The target was a coiled coil domain-containing protein from Gammaproteobacteria.

Target sequence: MSHEPFIEKLRAQLEEWDYQLDRFEHRVKDMSHDLQQKAGSKVDEFRSKRHELEHKIGELEKASERALDDLRDGVELAWNGLKTGFYAARSEFEKDEEDDKK

Starting antibody Fv, numbered sequentially along each chain: VH: EVQLLESGGGLVQPGGSLRLSCAASGFTFSYFGMSWVRQAPGKGLEWVSAIRHNDDDTYYADSVKGRFTISRDNSKNTLYLQMNSLRAEDTAVYYCAKGLYYSGYWGQGTLVTVSS VL: DIQMTQSPSSLSASVGDRVTITCRASQSIGSRLNWYQQKPGKAPKLLIYAASSLQSGVPSRFSGSGSGTDFTLTISSLQPEDFATYYCQQGDELSGFTFGQGTKVEIK

Here is the predicted structure of the unmutated complex.
Amino acid sequence: MSHEPFIEKLRAQLEEWDYQLDRFEHRVKDMSHDLQQKAGSKVDEFRSKRHELEHKIGELEKASERALDDLRDGVELAWNGLKTGFYAARSEFEKDEEDDKK
Amino acid sequence: EVQLLESGGGLVQPGGSLRLSCAASGFTFSYFGMSWVRQAPGKGLEWVSAIRHNDDDTYYADSVKGRFTISRDNSKNTLYLQMNSLRAEDTAVYYCAKGLYYSGYWGQGTLVTVSS
Amino acid sequence: DIQMTQSPSSLSASVGDRVTITCRASQSIGSRLNWYQQKPGKAPKLLIYAASSLQSGVPSRFSGSGSGTDFTLTISSLQPEDFATYYCQQGDELSGFTFGQGTKVEIK
Repeated sequence: MSHEPFIEKLRAQLEEWDYQLDRFEHRVKDMSHDLQQKAGSKVDEFRSKRHELEHKIGELEKASERALDDLRDGVELAWNGLKTGFYAARSEFEKDEEDDKK
Repeated sequence: EVQLLESGGGLVQPGGSLRLSCAASGFTFSYFGMSWVRQAPGKGLEWVSAIRHNDDDTYYADSVKGRFTISRDNSKNTLYLQMNSLRAEDTAVYYCAKGLYYSGYWGQGTLVTVSS
Repeated sequence: DIQMTQSPSSLSASVGDRVTITCRASQSIGSRLNWYQQKPGKAPKLLIYAASSLQSGVPSRFSGSGSGTDFTLTISSLQPEDFATYYCQQGDELSGFTFGQGTKVEIK
């Protein structure tokens, strides 16, 4: 079982994550001042977690073959959890944005 | 190993057009965004354009908007930069780079000279 | 577009010195900052992405820090092969992926 295609897919997903975070941060510029502060803190938190995940991917690249499946599963689970949390938070802020415009 | 090979540079008159190509290998091209970065002789780096893994998400520096068009053919593993209405200030080495938000792999560049 | 200002424009240092290069963004960019090294006649090489993440194959004497508007590249013990020009770049697609003007490091 080769882990190189798996690592490549993870790095592609990280690029998609960077795109979604960037889009979210730019939408934040149109929010009220209070929401901008809250959203900015959330973006910084998610980018910090993205850094931690990148580090784990680097560890996966260096891991022995016998440890790969457990590391791979852990990284994928953490990635999916962060992604799901981000989209849920973004959806909540977008609803708050609409309410602010009323 | 990642390889990026630029081509299509040369001498062109102001107002002319030129098309740059970048042949990519050693990675799944359709997974990643790509960038063009240029460097005028003796000057610093200037970002020119970027494209996500699909053709619809393109981005341009203000200095080239409306004149340059980035595109890609994922079936040929090739990135393109169509340059129209060229000006003397477009004279530079043009680099192809892998990545959108940071560029981990670069070609060796192709020189474009815009001169009368 | 966000403007990126590097300091100093150039410096001279001896092998073994600690070298610090700074980069300032005209507005907050979070941690979206990359550092590149370029030697004469060569393509740039990525050193640091996302402010502090070391690119694979880059020596550990290179490190990055900072967030918001102020960022630092540090070379803990300068080596002869570190003679180069260093560029910062902000990583925001909607603000133009702007590079700083560069810092030339010369070895005494």

All structures here were modeled rather than measured, so every effect on binding should be read as a prediction.

Design 1 made the mutations heavy G33D, heavy H53I and light R32W. On the heavy chain, the Gly33 backbone had hydrogen-bonded to target Glu15 and His53 had grazed target Glu16, while light Arg32 had formed salt bridges with target Asp22 and Glu25. Computed binding went down sharply, and no reliable pose emerged. Placing an acid beside Glu15 and removing a positive charge probably both clashed with this acidic surface.

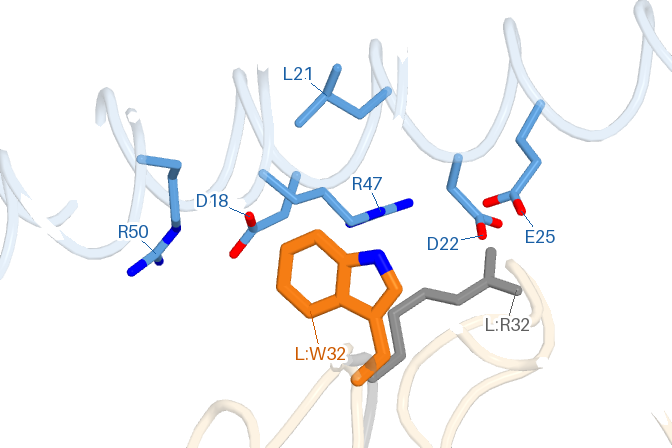
Light R32W overlaid on the earlier pose near target Asp22, Glu25 and Arg47, with the old side chain gray, the new one orange and target residues blue. Throughout, dashed lines are the polar contacts of just the one model drawn; only those that persist from model to model count as bonds in the text.

Design 2 combined heavy Y31H, G33E and Y59R. Heavy Tyr31 had packed against target Glu8 and Ala12, heavy Gly33 had bonded to target Glu15, and heavy Tyr59 to target Arg23. It ranked far worse than the baseline, still the starting antibody. The model could not place it confidently, but like charges facing Glu15 and Arg23 were plausible causes.

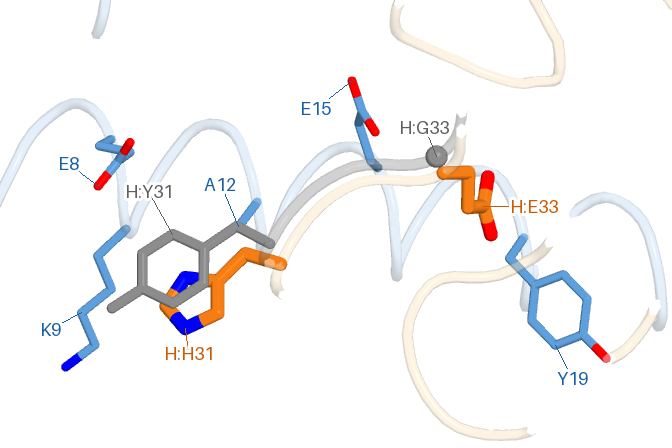
Heavy Y31H and G33E with target Glu8, Ala12 and Glu15.

Design 3 carried heavy R52Y, heavy G99H and light L94R. Heavy Arg52 had paired with target Glu16 and rested on Tyr19, heavy Gly99 had skimmed target Glu15, and light Leu94 had leaned on target His26. The set was predicted to weaken binding. Heavy Tyr52 kept the packing but turned the salt bridge into a hydrogen bond, a likely cost, while the other new residues kept their predecessors' partners.

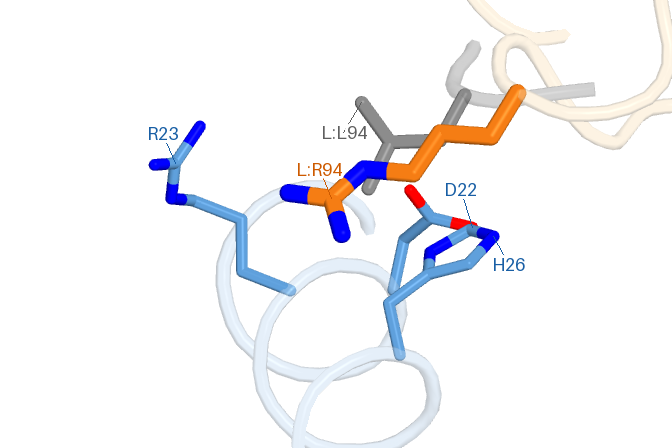
Light L94R beside target Asp22, Arg23 and His26.

Design 4 paired heavy Y31H, at the ring covering target Glu8 and Ala12, with light D92I. Light Asp92 had hydrogen-bonded to target His26 while sitting near the like-charged Asp22. The pair was computed to be unfavorable. Heavy His31 packed only on Ala12, and light Ile92 lost the His26 bond, so lost contacts may have outweighed any relief from repulsion.

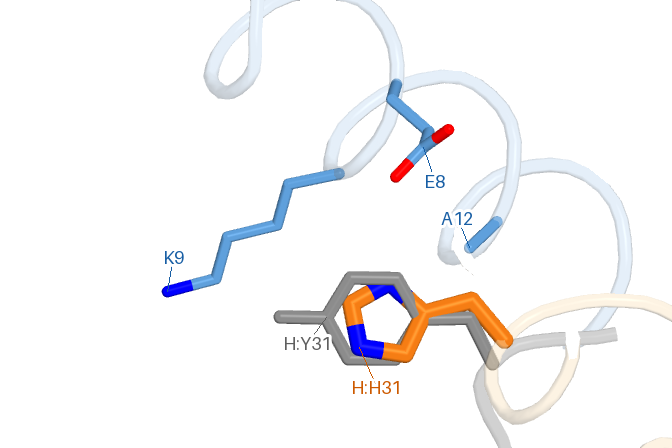
Heavy Y31H near target Glu8, Lys9 and Ala12.

Design 5 tested heavy Y31S and F32W. Both original rings had lain on target Glu8 and Ala12, with heavy Phe32 also covering Arg11. Computed binding fell steeply. Heavy Trp32 and Lys98 gained polar contacts with Glu8, but heavy Ser31 hardly reached the target and heavy Thr28 lost its bonds to Glu8. The reshaped loop apparently fitted the helix less well.

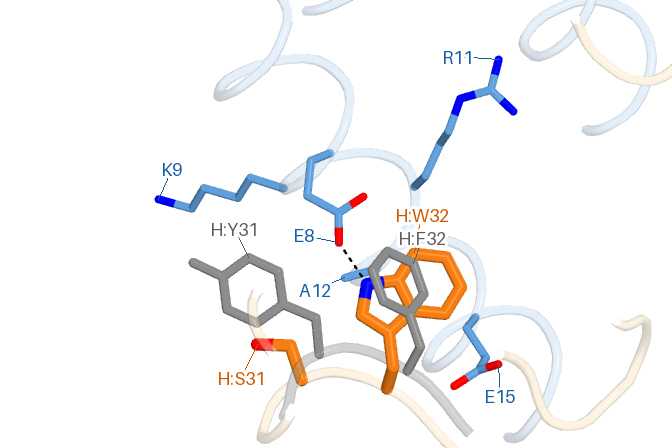
Heavy F32W and Y31S against target Glu8, Arg11, Ala12 and Glu15.

Design 6 introduced heavy F32V, at the ring over target Glu8, Arg11 and Ala12, and light D92N, at the acid bonded to target His26. It ranked far below the baseline and gave no dependable pose. Valine may have been too short to cover that patch, though the mutations were not separated.

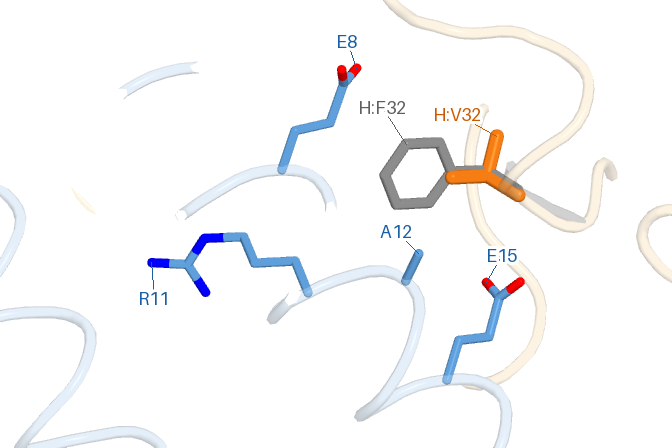
Heavy F32V superimposed on the earlier pose, with target Glu8, Arg11 and Ala12.

Design 7 brought together heavy Y31G, Y101R and Y102Q. Heavy Tyr31 had covered target Glu8 and Ala12. Heavy Tyr101 had packed on target Glu15, Asp18 and Tyr19 and bonded to the Tyr19 backbone, while heavy Tyr102 had only brushed target Arg50 and Glu54. The combination was computed to be strongly unfavorable. Its pose was uncertain, leaving lost aromatic packing as a tentative explanation.

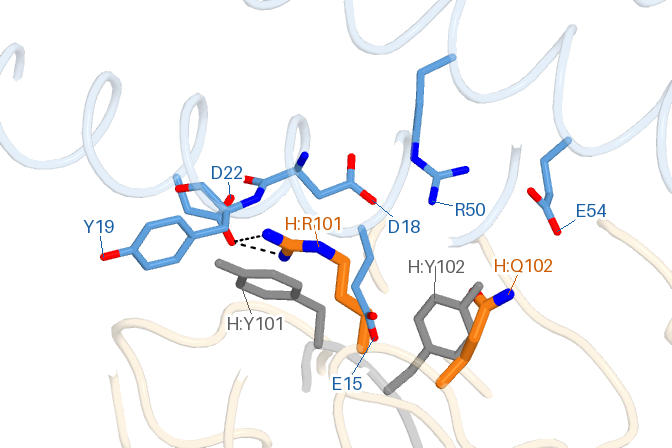
Heavy Y101R and Y102Q with target Glu15, Asp18, Tyr19, Arg50 and Glu54.

Design 8 changed the same tyrosines through heavy Y31A, Y101F and Y102E. Computed binding went down. Heavy Phe101 kept the packing but not the hydrogen bond, heavy Ala31 made only glancing contact, and heavy Glu102 approached target Asp18, which probably repelled it.

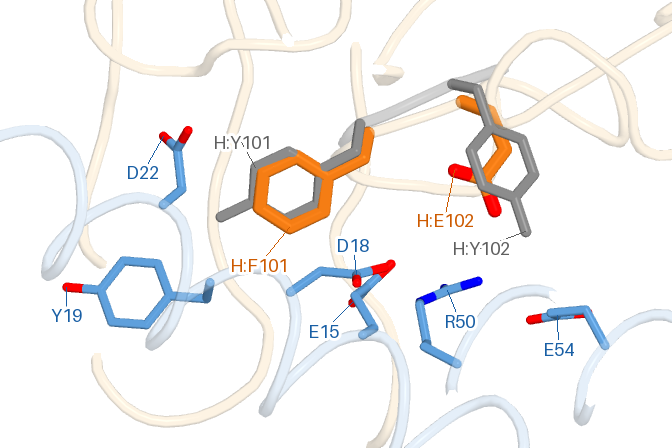
Heavy Y101F and Y102E with target Asp18, Tyr19, Asp22 and Glu54.

Design 9 made light S53I and D92S. Light Ser53 had hydrogen-bonded to target His51, and light Asp92 to target His26, close to Asp22. These mutations were predicted to strengthen binding and became the baseline. Light Ile53 packed on target His51 and Glu54, and light Ser92 bonded to Asp22. Added packing, removal of a repulsive charge, or both could explain the gain.

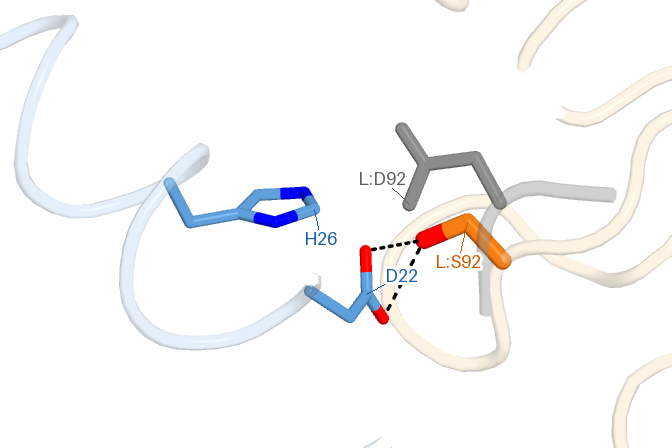
Light D92S next to target Asp22 and His26.

Design 10 added light S52D and E93F. Light Ser52 had barely reached target His51, while light Glu93 had made a salt bridge with target Arg23 but lay near Asp22. It ranked better, and both mutations were carried forward. Light Asp52 bonded to target His51 and His55, and light Phe93 packed on target Tyr19. Although the Arg23 bridge and heavy Tyr59's bond to it disappeared, an acid seemed better placed by the histidines than by Asp22.

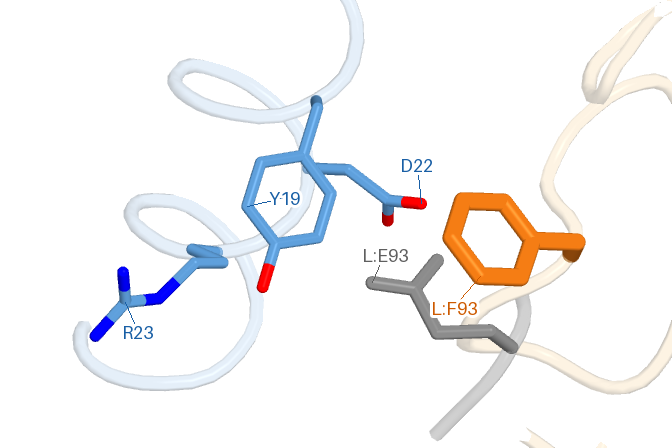
Light E93F among target Tyr19, Asp22 and Arg23.

Design 11 combined heavy G33A, heavy S103A and light G30Y. Of the old residues, only heavy Gly33 had a steady contact, its backbone bond to target Glu15. Computed binding went up, making this the baseline. Heavy Ala33 kept that bond and heavy Ala103 made no steady contact. Light Tyr30 packed on target Val43, Asp44 and Arg47 and hydrogen-bonded to Asp44, the likeliest source of the gain, though it was not tested alone.

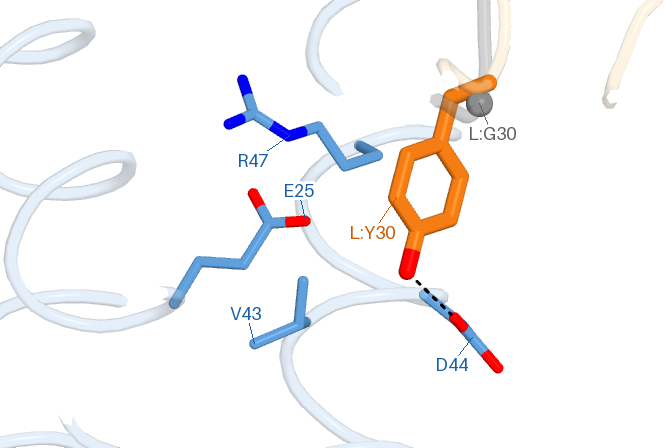
Light G30Y with target Glu25, Val43, Asp44 and Arg47.

Design 12 tried heavy F27Y, light S31Q and light L94W. Heavy Phe27 had grazed target Glu8, light Ser31 had rested on target His51, and light Leu94 by now packed on target Tyr19, Asp22, Arg23 and His26. The result ranked worse. Each new residue kept the same partners, and heavy Asp57 replaced heavy Tyr59 in bonding to Tyr19, so the contacts offered no clear explanation.

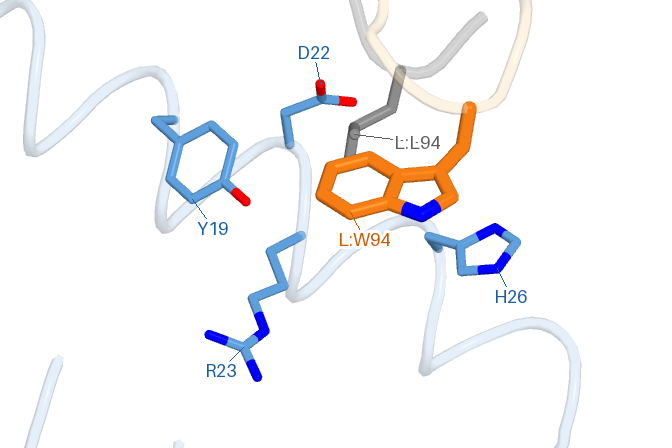
Light L94W with target Tyr19, Asp22, Arg23 and His26, the old binder overlaid on the new pose.

Design 13 made heavy Y101N and light Y30W. In the baseline, heavy Tyr101 bonded to the backbone of target Asp18 and Tyr19 and packed on Asp18 and Asp22, while light Tyr30 held the target's Val43, Asp44 and Arg47 patch. Predicted binding weakened. Heavy Asn101 only packed on Asp18, and light Trp30 reached target Glu25 but lost the Asp44 bond. Extra bulk apparently did not replace the polar contacts.

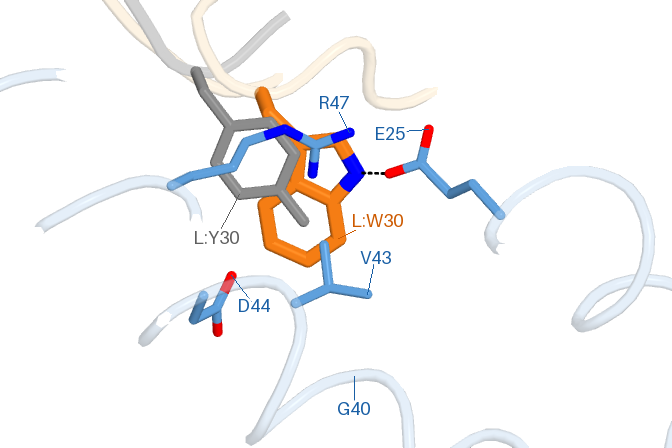
Light Y30W near target Glu25, Val43, Asp44 and Arg47.

Design 14 introduced light I53S and L94S. Light Ile53 had been packing on target Glu54 and His55, and light Leu94 along the target helix from Tyr19 to His26. Computed binding dropped markedly. Light Ser53 just skimmed target His51, light Ser94 retained only His26, and light Tyr30 lost its bond to target Asp44. Both serines were probably too small to preserve the nonpolar packing.

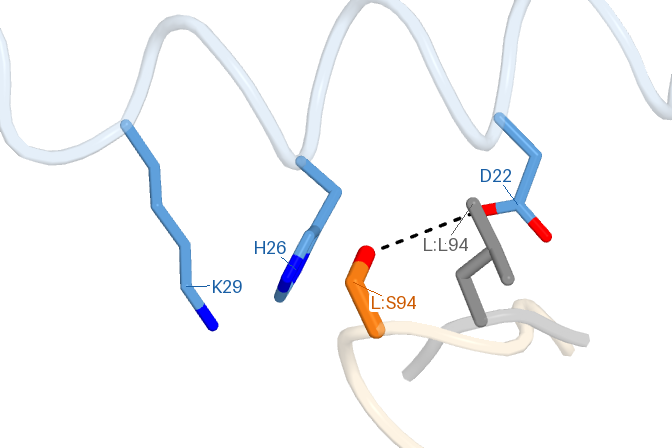
Light L94S with target Asp22, His26 and Lys29, the old binder superimposed on the new pose.

Design 15 tested light Y30F and S92M. Light Tyr30 had packed around target Asp44 and bonded to it, whereas light Ser92 by now only grazed target Asp22. It ranked far worse. Light Phe30 kept only target Arg47, and light Met92 gained little contact. The tyrosine hydroxyl may have anchored the ring, although methionine among the target's acids could also have contributed.

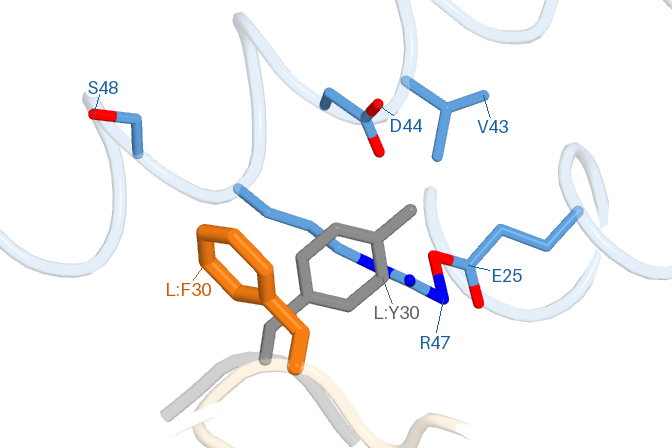
Light Y30F beside target Val43, Asp44 and Arg47.

Design 16 combined heavy Y101N, light F93T and light L94I. Heavy Tyr101 had bonded to the backbone of target Asp18 and Tyr19, light Phe93 had packed on Tyr19, and light Leu94 had spanned Tyr19 to His26. Computed binding was essentially unchanged, and the baseline stayed. Heavy Asn101 bonded to Asp18, light Thr93 bonded to target Asp22 while packing nearby, and light Ile94 kept leucine's partners. The new bonds may have offset the lost rings.

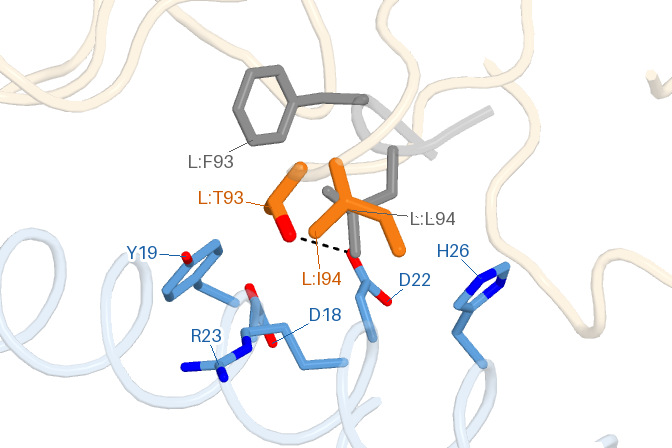
Light L94I and F93T with target Asp18, Tyr19, Asp22, Arg23 and His26.

Design 11 was the best overall, ranking far better than the start with a confidently predicted interface. It carried heavy G33A and S103A, and light G30Y, S52D, S53I, D92S and E93F.

Final sequence: VH: EVQLLESGGGLVQPGGSLRLSCAASGFTFSYFAMSWVRQAPGKGLEWVSAIRHNDDDTYYADSVKGRFTISRDNSKNTLYLQMNSLRAEDTAVYYCAKGLYYAGYWGQGTLVTVSS VL: DIQMTQSPSSLSASVGDRVTITCRASQSIYSRLNWYQQKPGKAPKLLIYAADILQSGVPSRFSGSGSGTDFTLTISSLQPEDFATYYCQQGSFLSGFTFGQGTKVEIK

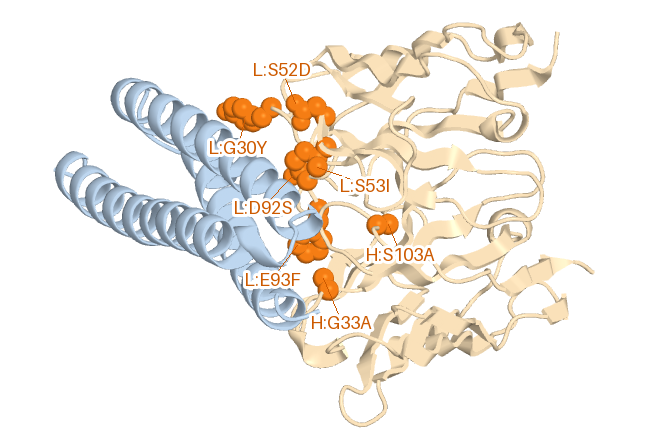
The whole final complex, with the target pale blue, the binder pale orange and side chains that differ from the start as orange spheres.

The predictions, all from combined mutations, favored an antibody that complemented the target's acidic helices. On the heavy chain, that meant Thr28 bonding to target Glu8, aromatic Tyr31 and Phe32 over Glu8 and Ala12, a small neutral residue at 33 by Glu15, and Arg52 against Glu16. Heavy Tyr101 suited target Asp18 and Tyr19, though asparagine was tolerated in one combination.

On the light chain, they favored Tyr30 with its hydroxyl on target Asp44, Arg32 against Asp22 and Glu25, Asp52 by His51 and His55, and nonpolar Ile53 over Glu54 and His55. Near target Tyr19 and Asp22, they favored serine at light 92, an uncharged residue at 93, and leucine or isoleucine at 94. They argued against acids facing target Glu15, Asp18 or Asp22, against shrinking the main packing residues without compensating contacts, and against bulk that reached nothing new.